Target: nucleotidyltransferase from *Rathayibacter iranicus* (possibly one domain of it): MLDRLLRAARLRPSIALEYLADDIRRLAHDHGLTDVRVFGSSARGTDDERSDVDLLVVAEPAVDFLRLAAFRARAEEILGFPVDVVVDVDGNDTVSGIRREAIPL

Starting design, a nanobody numbered sequentially along its chain: EVQLVESGGGLVRAGGSLRLSCAASLRTSSSSNYAMGWFRQDPGKEREFVAAILMRQGLTSYPDSVKGRFTISKDNARNAVYLQMNNLKPEDTAVYYCAVLNGVSPRGPPGYYWGQGTQVTVSS

Folding the sequences together gives this model.
Amino acid sequence: MLDRLLRAARLRPSIALEYLADDIRRLAHDHGLTDVRVFGSSARGTDDERSDVDLLVVAEPAVDFLRLAAFRARAEEILGFPVDVVVDVDGNDTVSGIRREAIPL
Amino acid sequence: EVQLVESGGGLVRAGGSLRLSCAASLRTSSSSNYAMGWFRQDPGKEREFVAAILMRQGLTSYPDSVKGRFTISKDNARNAVYLQMNNLKPEDTAVYYCAVLNGVSPRGPPGYYWGQGTQVTVSS
Repeated sequence: MLDRLLRAARLRPSIALEYLADDIRRLAHDHGLTDVRVFGSSARGTDDERSDVDLLVVAEPAVDFLRLAAFRARAEEILGFPVDVVVDVDGNDTVSGIRREAIPL
Repeated sequence: EVQLVESGGGLVRAGGSLRLSCAASLRTSSSSNYAMGWFRQDPGKEREFVAAILMRQGLTSYPDSVKGRFTISKDNARNAVYLQMNNLKPEDTAVYYCAVLNGVSPRGPPGYYWGQGTQVTVSS
């Protein structure tokens, strides 16, 4: 069971996220990040083994660039895919399309 | 490989202003989801964070020591950032380093990249 799940999780990001979501949320919390959401191909269901994991997060109380970098690197280790992290900024139009597309992890 | 070219340093009297510039050699087809910033260092001390900006979102961050006096801005077309330093004080004297932090996107250059630094000297 577990071995087949681990192999399936490496087929594409959306499968890895399905099984590791709690680990990623916990990691985010430990790095001052909340409201973790998924966007891009994983959210649309069009991801494949070459796809990135695209995460949208809220930084509280403020953005710490070193903690963001550490979160991304550790998330890549956990998920086994490249990870892209975008910070959601309320009222900032540059991420409004991402915010609209994103779904809860 | 990332190359960073800083300019704009110099000697200025306390209360004066300087504007630092830094351009990065990055792929323009890459996501703009990376950070650039400025650090400073006196000889024999650790580098101190001065300012950073998320190149996509435009969100900025400053320590209390420079907040209200320094402003970072960006030019995405040139992969460049600028540091406007106003009301300079003798304690702002340091070598200022430009940095690229690609810790938020897997498609850009990995890790921290540093320039060679530009000297800022603030005289009493």

Every structure and every outcome below was computed, not measured, so real binding may differ from what is described.

### Trial 1: L59->Q / L101->Y / S105->N

The first candidate carried three substitutions in the starting design, which served as the incumbent. In CDR2, L59 packed on the target's V63 and V89. In CDR3, L101 only grazed the target's F65, and S105 made equally faint contact with R72, V83 and D84.

By the model, this candidate was less likely to bind, and the incumbent stayed. No reliable placement was predicted for the new side chains, so their contacts cannot be described. Putting polar glutamine where leucine had sat against two valines may have hurt, but the three changes came together and none can be singled out.

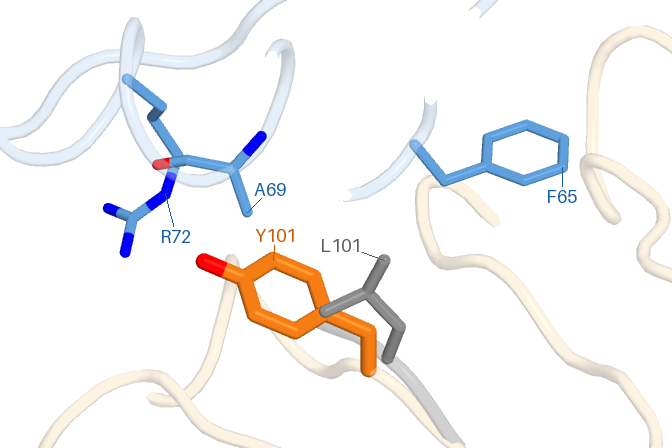
Close-up of L101->Y laid onto the earlier design's pose, with the old side chain in gray, the new one in orange and the target's F65, A69 and R72 in blue. Throughout, dashed lines are the polar contacts of just the one model drawn; only those that persist from model to model count as bonds in the text.

### Trial 2: Q57->D

This candidate changed one CDR2 residue of the starting design. The side chain of Q57 hydrogen-bonded to the backbone of V87, on a target strand, while its own backbone hydrogen-bonded to N92 in a target loop.

The substitution was predicted to diminish binding, so the starting design remained the incumbent. The model gave no dependable pose for D57. Aspartate is shorter than glutamine and negatively charged, so it probably could not replace the bond to V87's backbone.

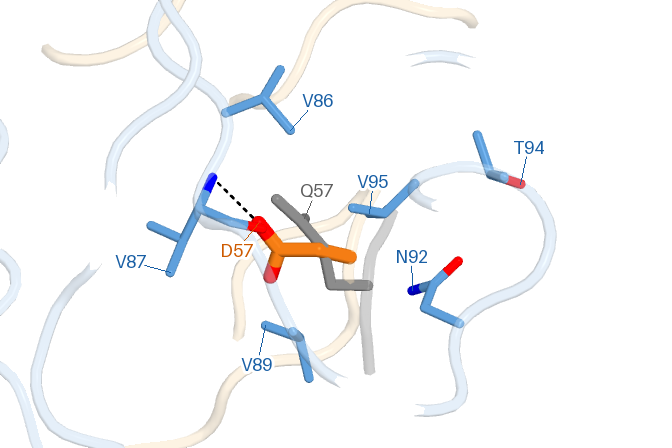
Close-up of Q57->D with the target's V86, V87, V89, N92, T94 and V95.

### Trial 3: Q57->H

The same CDR2 position was tested again, still in the starting design. At stake were the same two links: the glutamine side chain to V87's backbone, and the binder's backbone to N92.

Histidine was inferior by the score, and the incumbent was kept. Again the predicted placement was too uncertain to read contacts from. Histidine is polar, but its ring has a different shape and size from glutamine's side chain, so polarity alone may not be enough here.

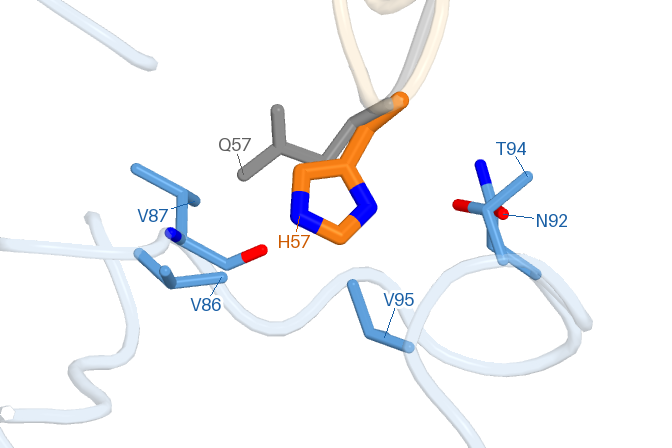
Close-up of Q57->H laid onto the earlier design's pose, with the target's V86, V87, N92, T94 and V95.

### Trial 4: L101->D

Here a single CDR3 residue of the starting design was changed. L101 had offered the target little, just a faint touch on F65, a helix residue.

The modelled interaction became far stronger, and this candidate became the new incumbent. D101 packed on the target's A69 and formed a salt bridge with R72, both on a helix. The likely reason is charge: an acid now faced a basic residue.

The whole pose also shifted. The binder's R56 gained a salt bridge with the target's D84, and L54 packed on L68 instead of V87. N33 now met D84 through its backbone rather than its side chain, and V104 lost its packing on L68. Some of the gain may come from these rearrangements.

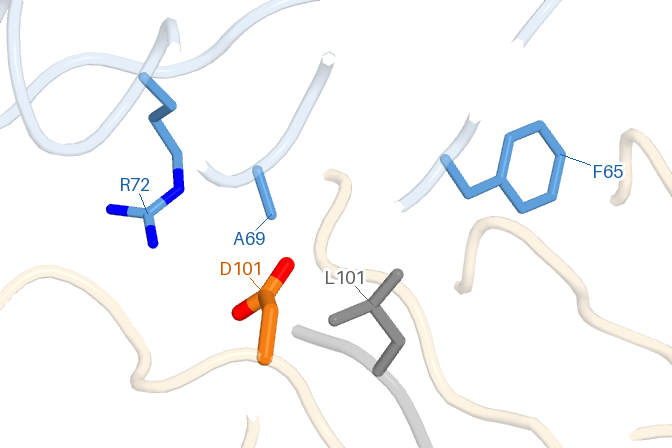
Close-up of L101->D with the target's F65, A69 and R72.

### Trial 5: L54->I / T60->V / G111->L

Three substitutions were made in the D101 incumbent. L54, in CDR2, packed on the target's F65 and L68. T60, also in CDR2, brushed F65, and G111, in CDR3, brushed L66.

The combination was predicted to be damaging, and the incumbent stayed. I54 kept L68 but exchanged F65 for V63, while V60 and L111 had no lasting contact with the target. Elsewhere, the binder's S31 gained a hydrogen bond to D84 and packed on it, and the binder's F39 packed on L66, but N33 lost its backbone hydrogen bond to D84.

Isoleucine is as greasy as leucine but branches differently, which may explain the changed packing. The trial does not show which substitution was responsible.

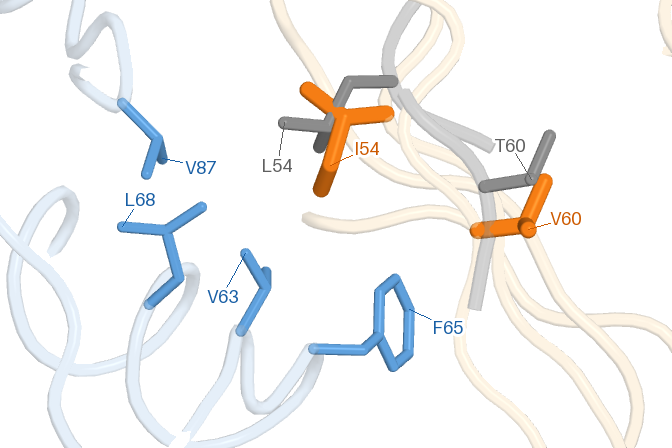
Close-up of L54->I and T60->V with the target's V63, F65, L68 and V87.

### Trial 6: T60->R

T60 was now changed alone, again in the D101 incumbent. This CDR2 threonine had only a marginal contact with the target's F65.

Arginine was predicted to be tolerated: the score was essentially unchanged, and the incumbent was retained. R60 also did no more than skim F65. Without a modelled acidic partner, its added charge and length probably had little to work with.

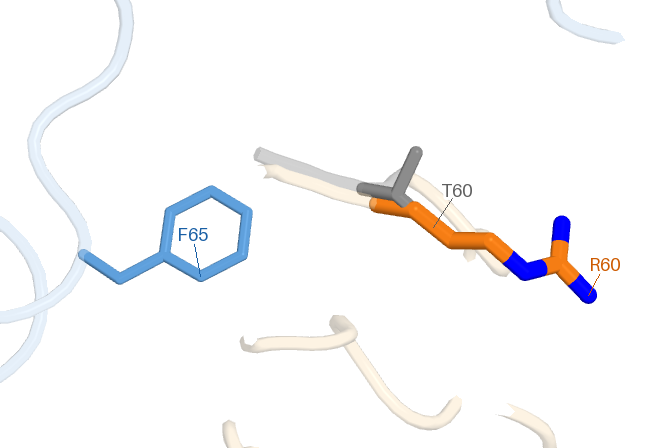
Close-up of T60->R with the target's F65.

### Trial 7: S32->R

This candidate placed a long, positively charged side chain in CDR1 of the D101 incumbent. The serine it replaced packed on the target's D84, a strand residue.

The substitution was predicted to boost binding, and the candidate became the incumbent. R32 kept the packing on D84, formed a salt bridge with E76 on a target helix, and hydrogen-bonded through its side chain to the backbone of V83. It also lay near the target's R72, a like charge and so a probable cost. The new salt bridge and hydrogen bond plausibly outweighed it.

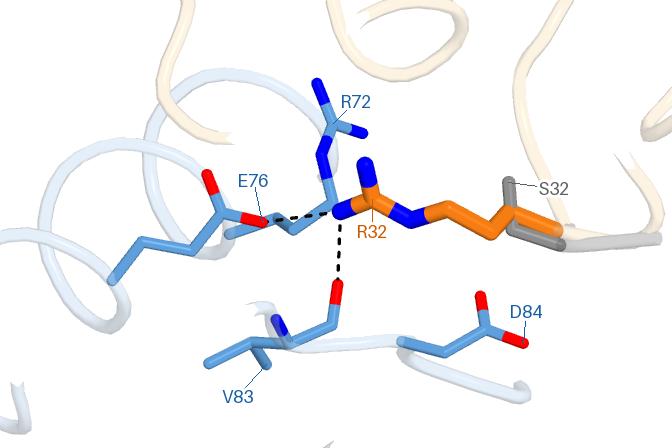
Close-up of S32->R with the target's R72, E76, V83 and D84.

### Trial 8: I53->N / S61->T / P106->S

The incumbent now carried both R32 and D101. Two substitutions fell in CDR2, where I53 lightly touched the target's F65 and S61 packed on it. The third was in CDR3, where P106 packed on P82 in a target loop.

By the model, the candidate was less likely to bind, and it was not carried forward. N53 and S106 had no steady contact with the target, and T61 made only a slight one with V63. L54 gained packing on V87, but L59 lost its packing on V63 and F65, and N102 lost its hydrogen bond to R72.

Less nonpolar contact is a plausible cause, though the blame cannot be divided among the three.

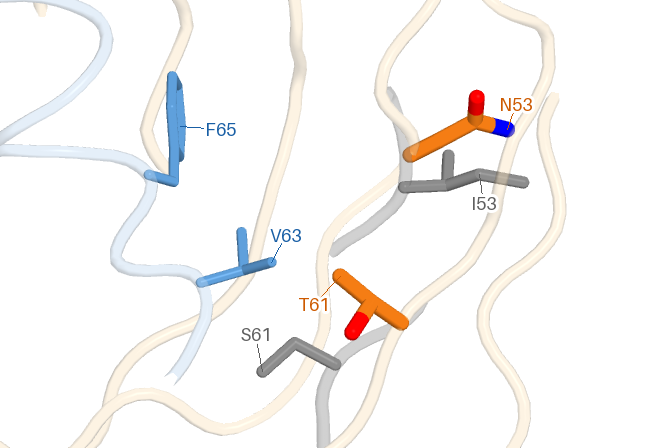
Close-up of S61->T and I53->N with the target's V63 and F65.

### Trial 9: N33->H

N33 lies in CDR1. In the R32/D101 incumbent, its backbone hydrogen-bonded to the target's D84, and its side chain hydrogen-bonded to the backbone of V85 on the same strand.

Histidine was predicted to be severely damaging, so the incumbent did not change. H33 made backbone hydrogen bonds to R72 and D84 and packed on D84 and V86, but the side-chain bond to V85's backbone was gone. Nearby, A35 lost its packing on F65, and L59 lost V63 and F65.

The bulkier ring may have disturbed a closely fitted region, costing more than its new contacts returned.

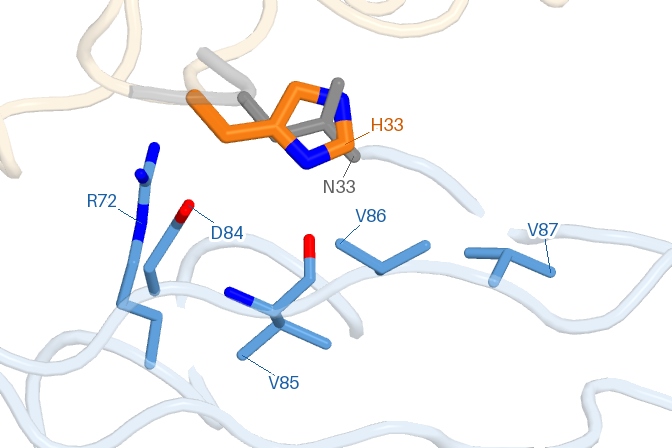
Close-up of N33->H with the target's R72, D84, V85, V86 and V87.

### Trial 10: Y112->L

Near the end of CDR3, Y112 packed on L66, a target helix residue. This candidate replaced its aromatic ring with a smaller, aliphatic side chain in the R32/D101 incumbent.

The predicted binding was about level, and the incumbent was kept. L112 had only light contact with L66 and A69. Elsewhere, the binder's F39 packed on L66, R56 on T94 and Q57 on N92, while L59 lost F65. These small exchanges may have balanced out, which suggests the ring is not essential here.

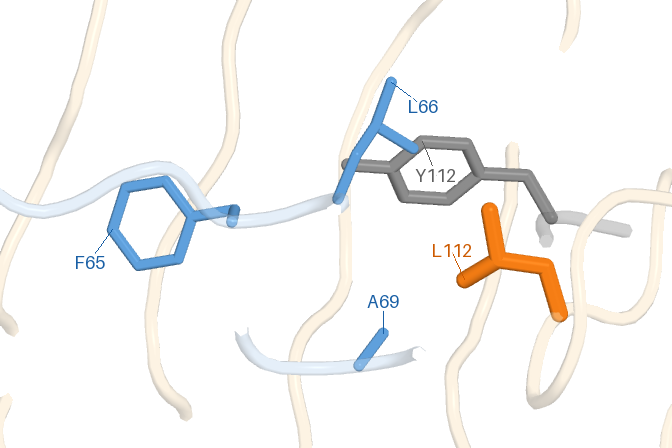
Close-up of Y112->L with the target's F65, L66 and A69.

### Trial 11: L59->F

L59, in CDR2, packed on the target's V63, F65 and V89. The candidate put a larger, aromatic side chain there, again in the R32/D101 incumbent.

The modelled interaction got weaker, and the incumbent stood. Yet F59 kept all three contacts and added V87. The only listed loss was R32's packing on D84. The contacts do not clearly explain the result; they show only that touching more residues did not bring a better score.

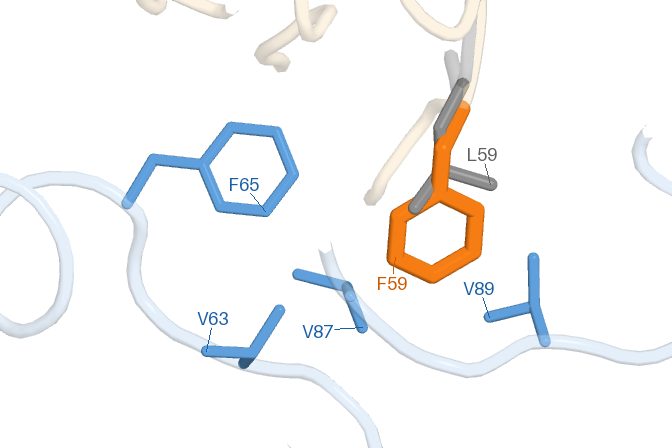
Close-up of L59->F with the target's V63, F65, V87 and V89.

### Trial 12: D101->Q

This substitution tested the charge at position 101 in CDR3. In the R32/D101 incumbent, D101 packed on the target's A69 and formed a salt bridge with R72.

Glutamine was inferior by the score, leaving the incumbent in place. Q101 still packed on A69 but had no salt bridge, as expected for an uncharged side chain. R32 moved away from R72 but lost its hydrogen bond to V83's backbone, and N102 lost its hydrogen bond to R72. The missing negative charge is the likeliest reason for the decline.

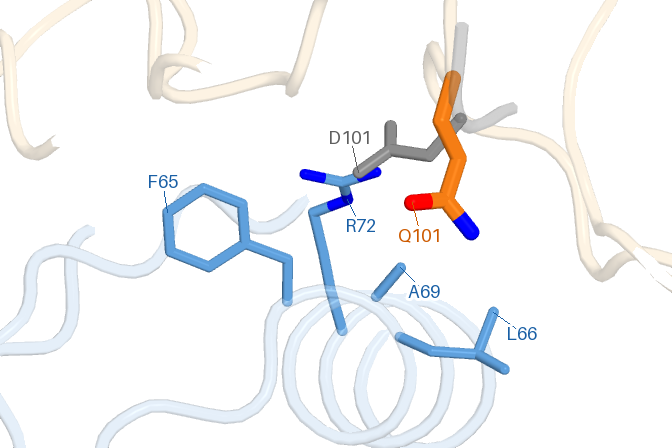
Close-up of D101->Q with the target's F65, L66, A69 and R72.

### Trial 13: N102->G / P106->A / Y112->L

Three CDR3 substitutions were combined in the R32/D101 incumbent. N102 hydrogen-bonded to the target's R72, P106 packed on P82, and Y112 packed on L66.

This candidate was more likely to bind, by the model, and became the incumbent. G102 merely touched R72, while A106 and L112 kept the packing on P82 and L66. R32 gained a salt bridge with D52, in a target loop, and R56 packed on T94. In exchange, R32 lost its packing on D84, and L59 lost F65.

The added salt bridge may have helped. Y112->L alone had been neutral, and the other two substitutions were never tested alone, so the gain belongs to the set.

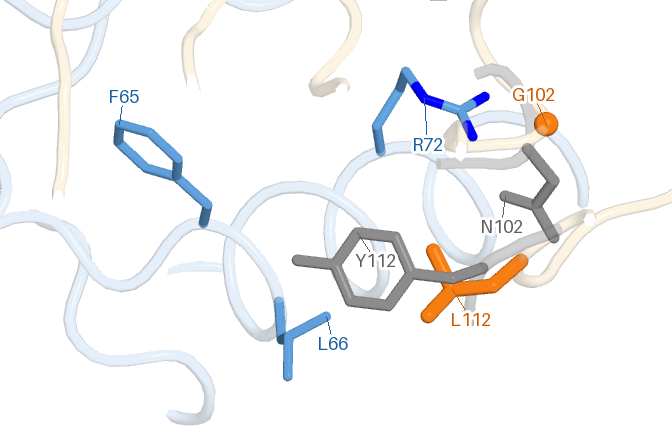
Close-up of Y112->L and N102->G with the target's F65, L66 and R72.

### Trial 14: R32->I

The incumbent now held R32, D101, G102, A106 and L112. In CDR1, R32 formed salt bridges with the target's D52 and E76 and hydrogen-bonded to V83's backbone, despite lying close to R72. The candidate replaced it with an uncharged, greasy side chain.

Binding was predicted to diminish, and the incumbent was retained. I32 had only a glancing contact with D84, and the pose shifted. The binder's F39 gained packing on F65 and L66, and L59 on V87, but L54 and S61 lost F65, and A106 lost P82. Isoleucine cannot form salt bridges, which probably explains much of the drop.

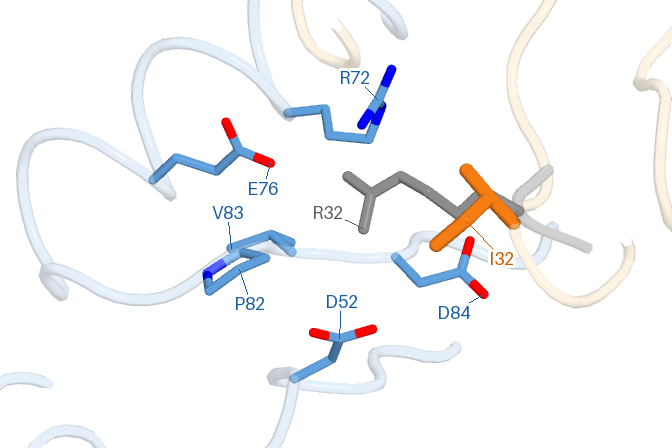
Close-up of R32->I with the target's D52, R72, E76, P82, V83 and D84.

### Trial 15: R32->S / Q57->D / D101->L

This candidate changed three residues of the same five-substitution incumbent. R32 held D52, E76 and V83's backbone. Q57 packed on V86, V87 and T94, with its side chain bonded to V87's backbone and its own backbone to N92. D101 packed on A69 and paired with R72.

The combination was predicted to be badly damaging, and the incumbent was unchanged. No trustworthy pose emerged for the three new residues. Removing the charges at 32 and 101 would forfeit their salt bridges, a likely contributor, but the shares of the loss cannot be separated.

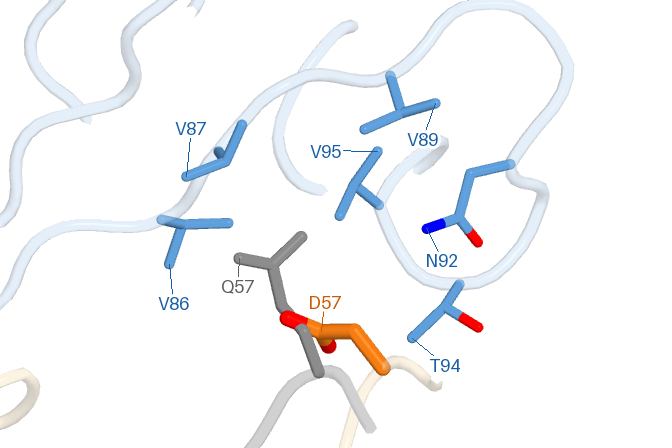
Close-up of Q57->D with the target's V86, V87, V89, N92, T94 and V95.

### Trial 16: Q57->M

Q57 was changed alone in the five-substitution incumbent. Its replacement, methionine, is of similar length but lacks the polar amide that reached V87's backbone.

The candidate was less likely to bind, by the model, so the incumbent remained. M57 packed on V86, V87, N92 and T94 and kept the backbone hydrogen bond to N92, but the side-chain bond to V87's backbone was lost. R32 also lost its hydrogen bond to V83's backbone, though it packed on D84, and the binder's F39 packed on L66. Good packing apparently did not make up for the lost polar contacts.

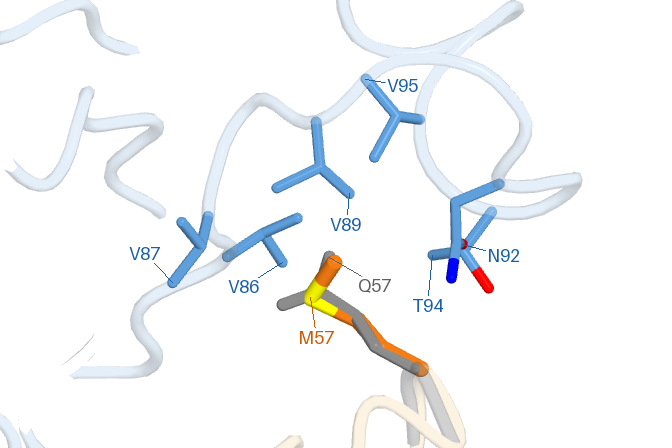
Close-up of Q57->M with the target's V86, V87, V89, N92, T94 and V95.

### The best design

The best design overall was the candidate from trial 13, carrying S32->R, L101->D, N102->G, P106->A and Y112->L. It was predicted to bind far better than the starting design, with a confidently modelled interface.

Final design: EVQLVESGGGLVRAGGSLRLSCAASLRTSSSRNYAMGWFRQDPGKEREFVAAILMRQGLTSYPDSVKGRFTISKDNARNAVYLQMNNLKPEDTAVYYCAVDGGVSARGPPGLYWGQGTQVTVSS

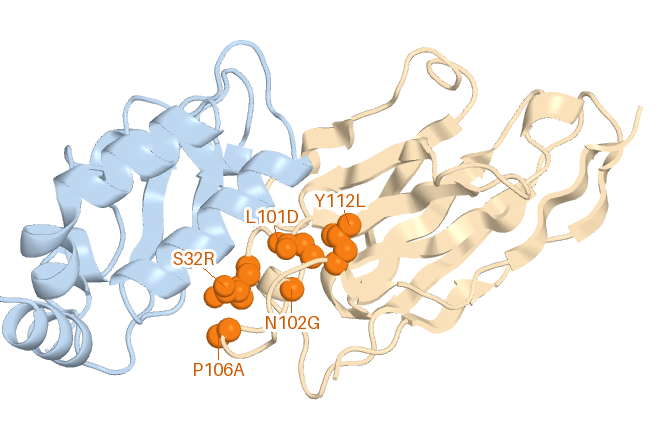
The whole final complex, with the target in pale blue, the binder in pale orange and the side chains that differ from the start as orange spheres.

### What this target wants from a binder

The predictions favor matching the target's charges. Position 101 favors an acid facing R72: aspartate far outscored leucine, and glutamine lost ground. Position 32 favors a long, basic side chain that can reach E76 and D52; serine and isoleucine both looked weaker, though serine's return was tested only within a combination.

Position 57 favors glutamine, which bonds to V87's backbone. Aspartate, histidine and methionine all scored worse, so neither polarity nor packing alone seems sufficient. Position 33 favors asparagine beside D84 and V85, and histidine there is best avoided.

Around F65, L68 and V89, the predictions favor keeping the nonpolar leucines at 54 and 59. Phenylalanine at 59 was worse, while the evidence against glutamine at 59 and isoleucine at 54 comes only from combinations.

Position 112 accepts tyrosine or leucine against L66, and position 60 accepts threonine or arginine. Glycine at 102 and alanine at 106 are supported only as part of the winning set. Above all, the predictions warn against giving up a well-placed salt bridge or hydrogen bond merely to touch more of the surface.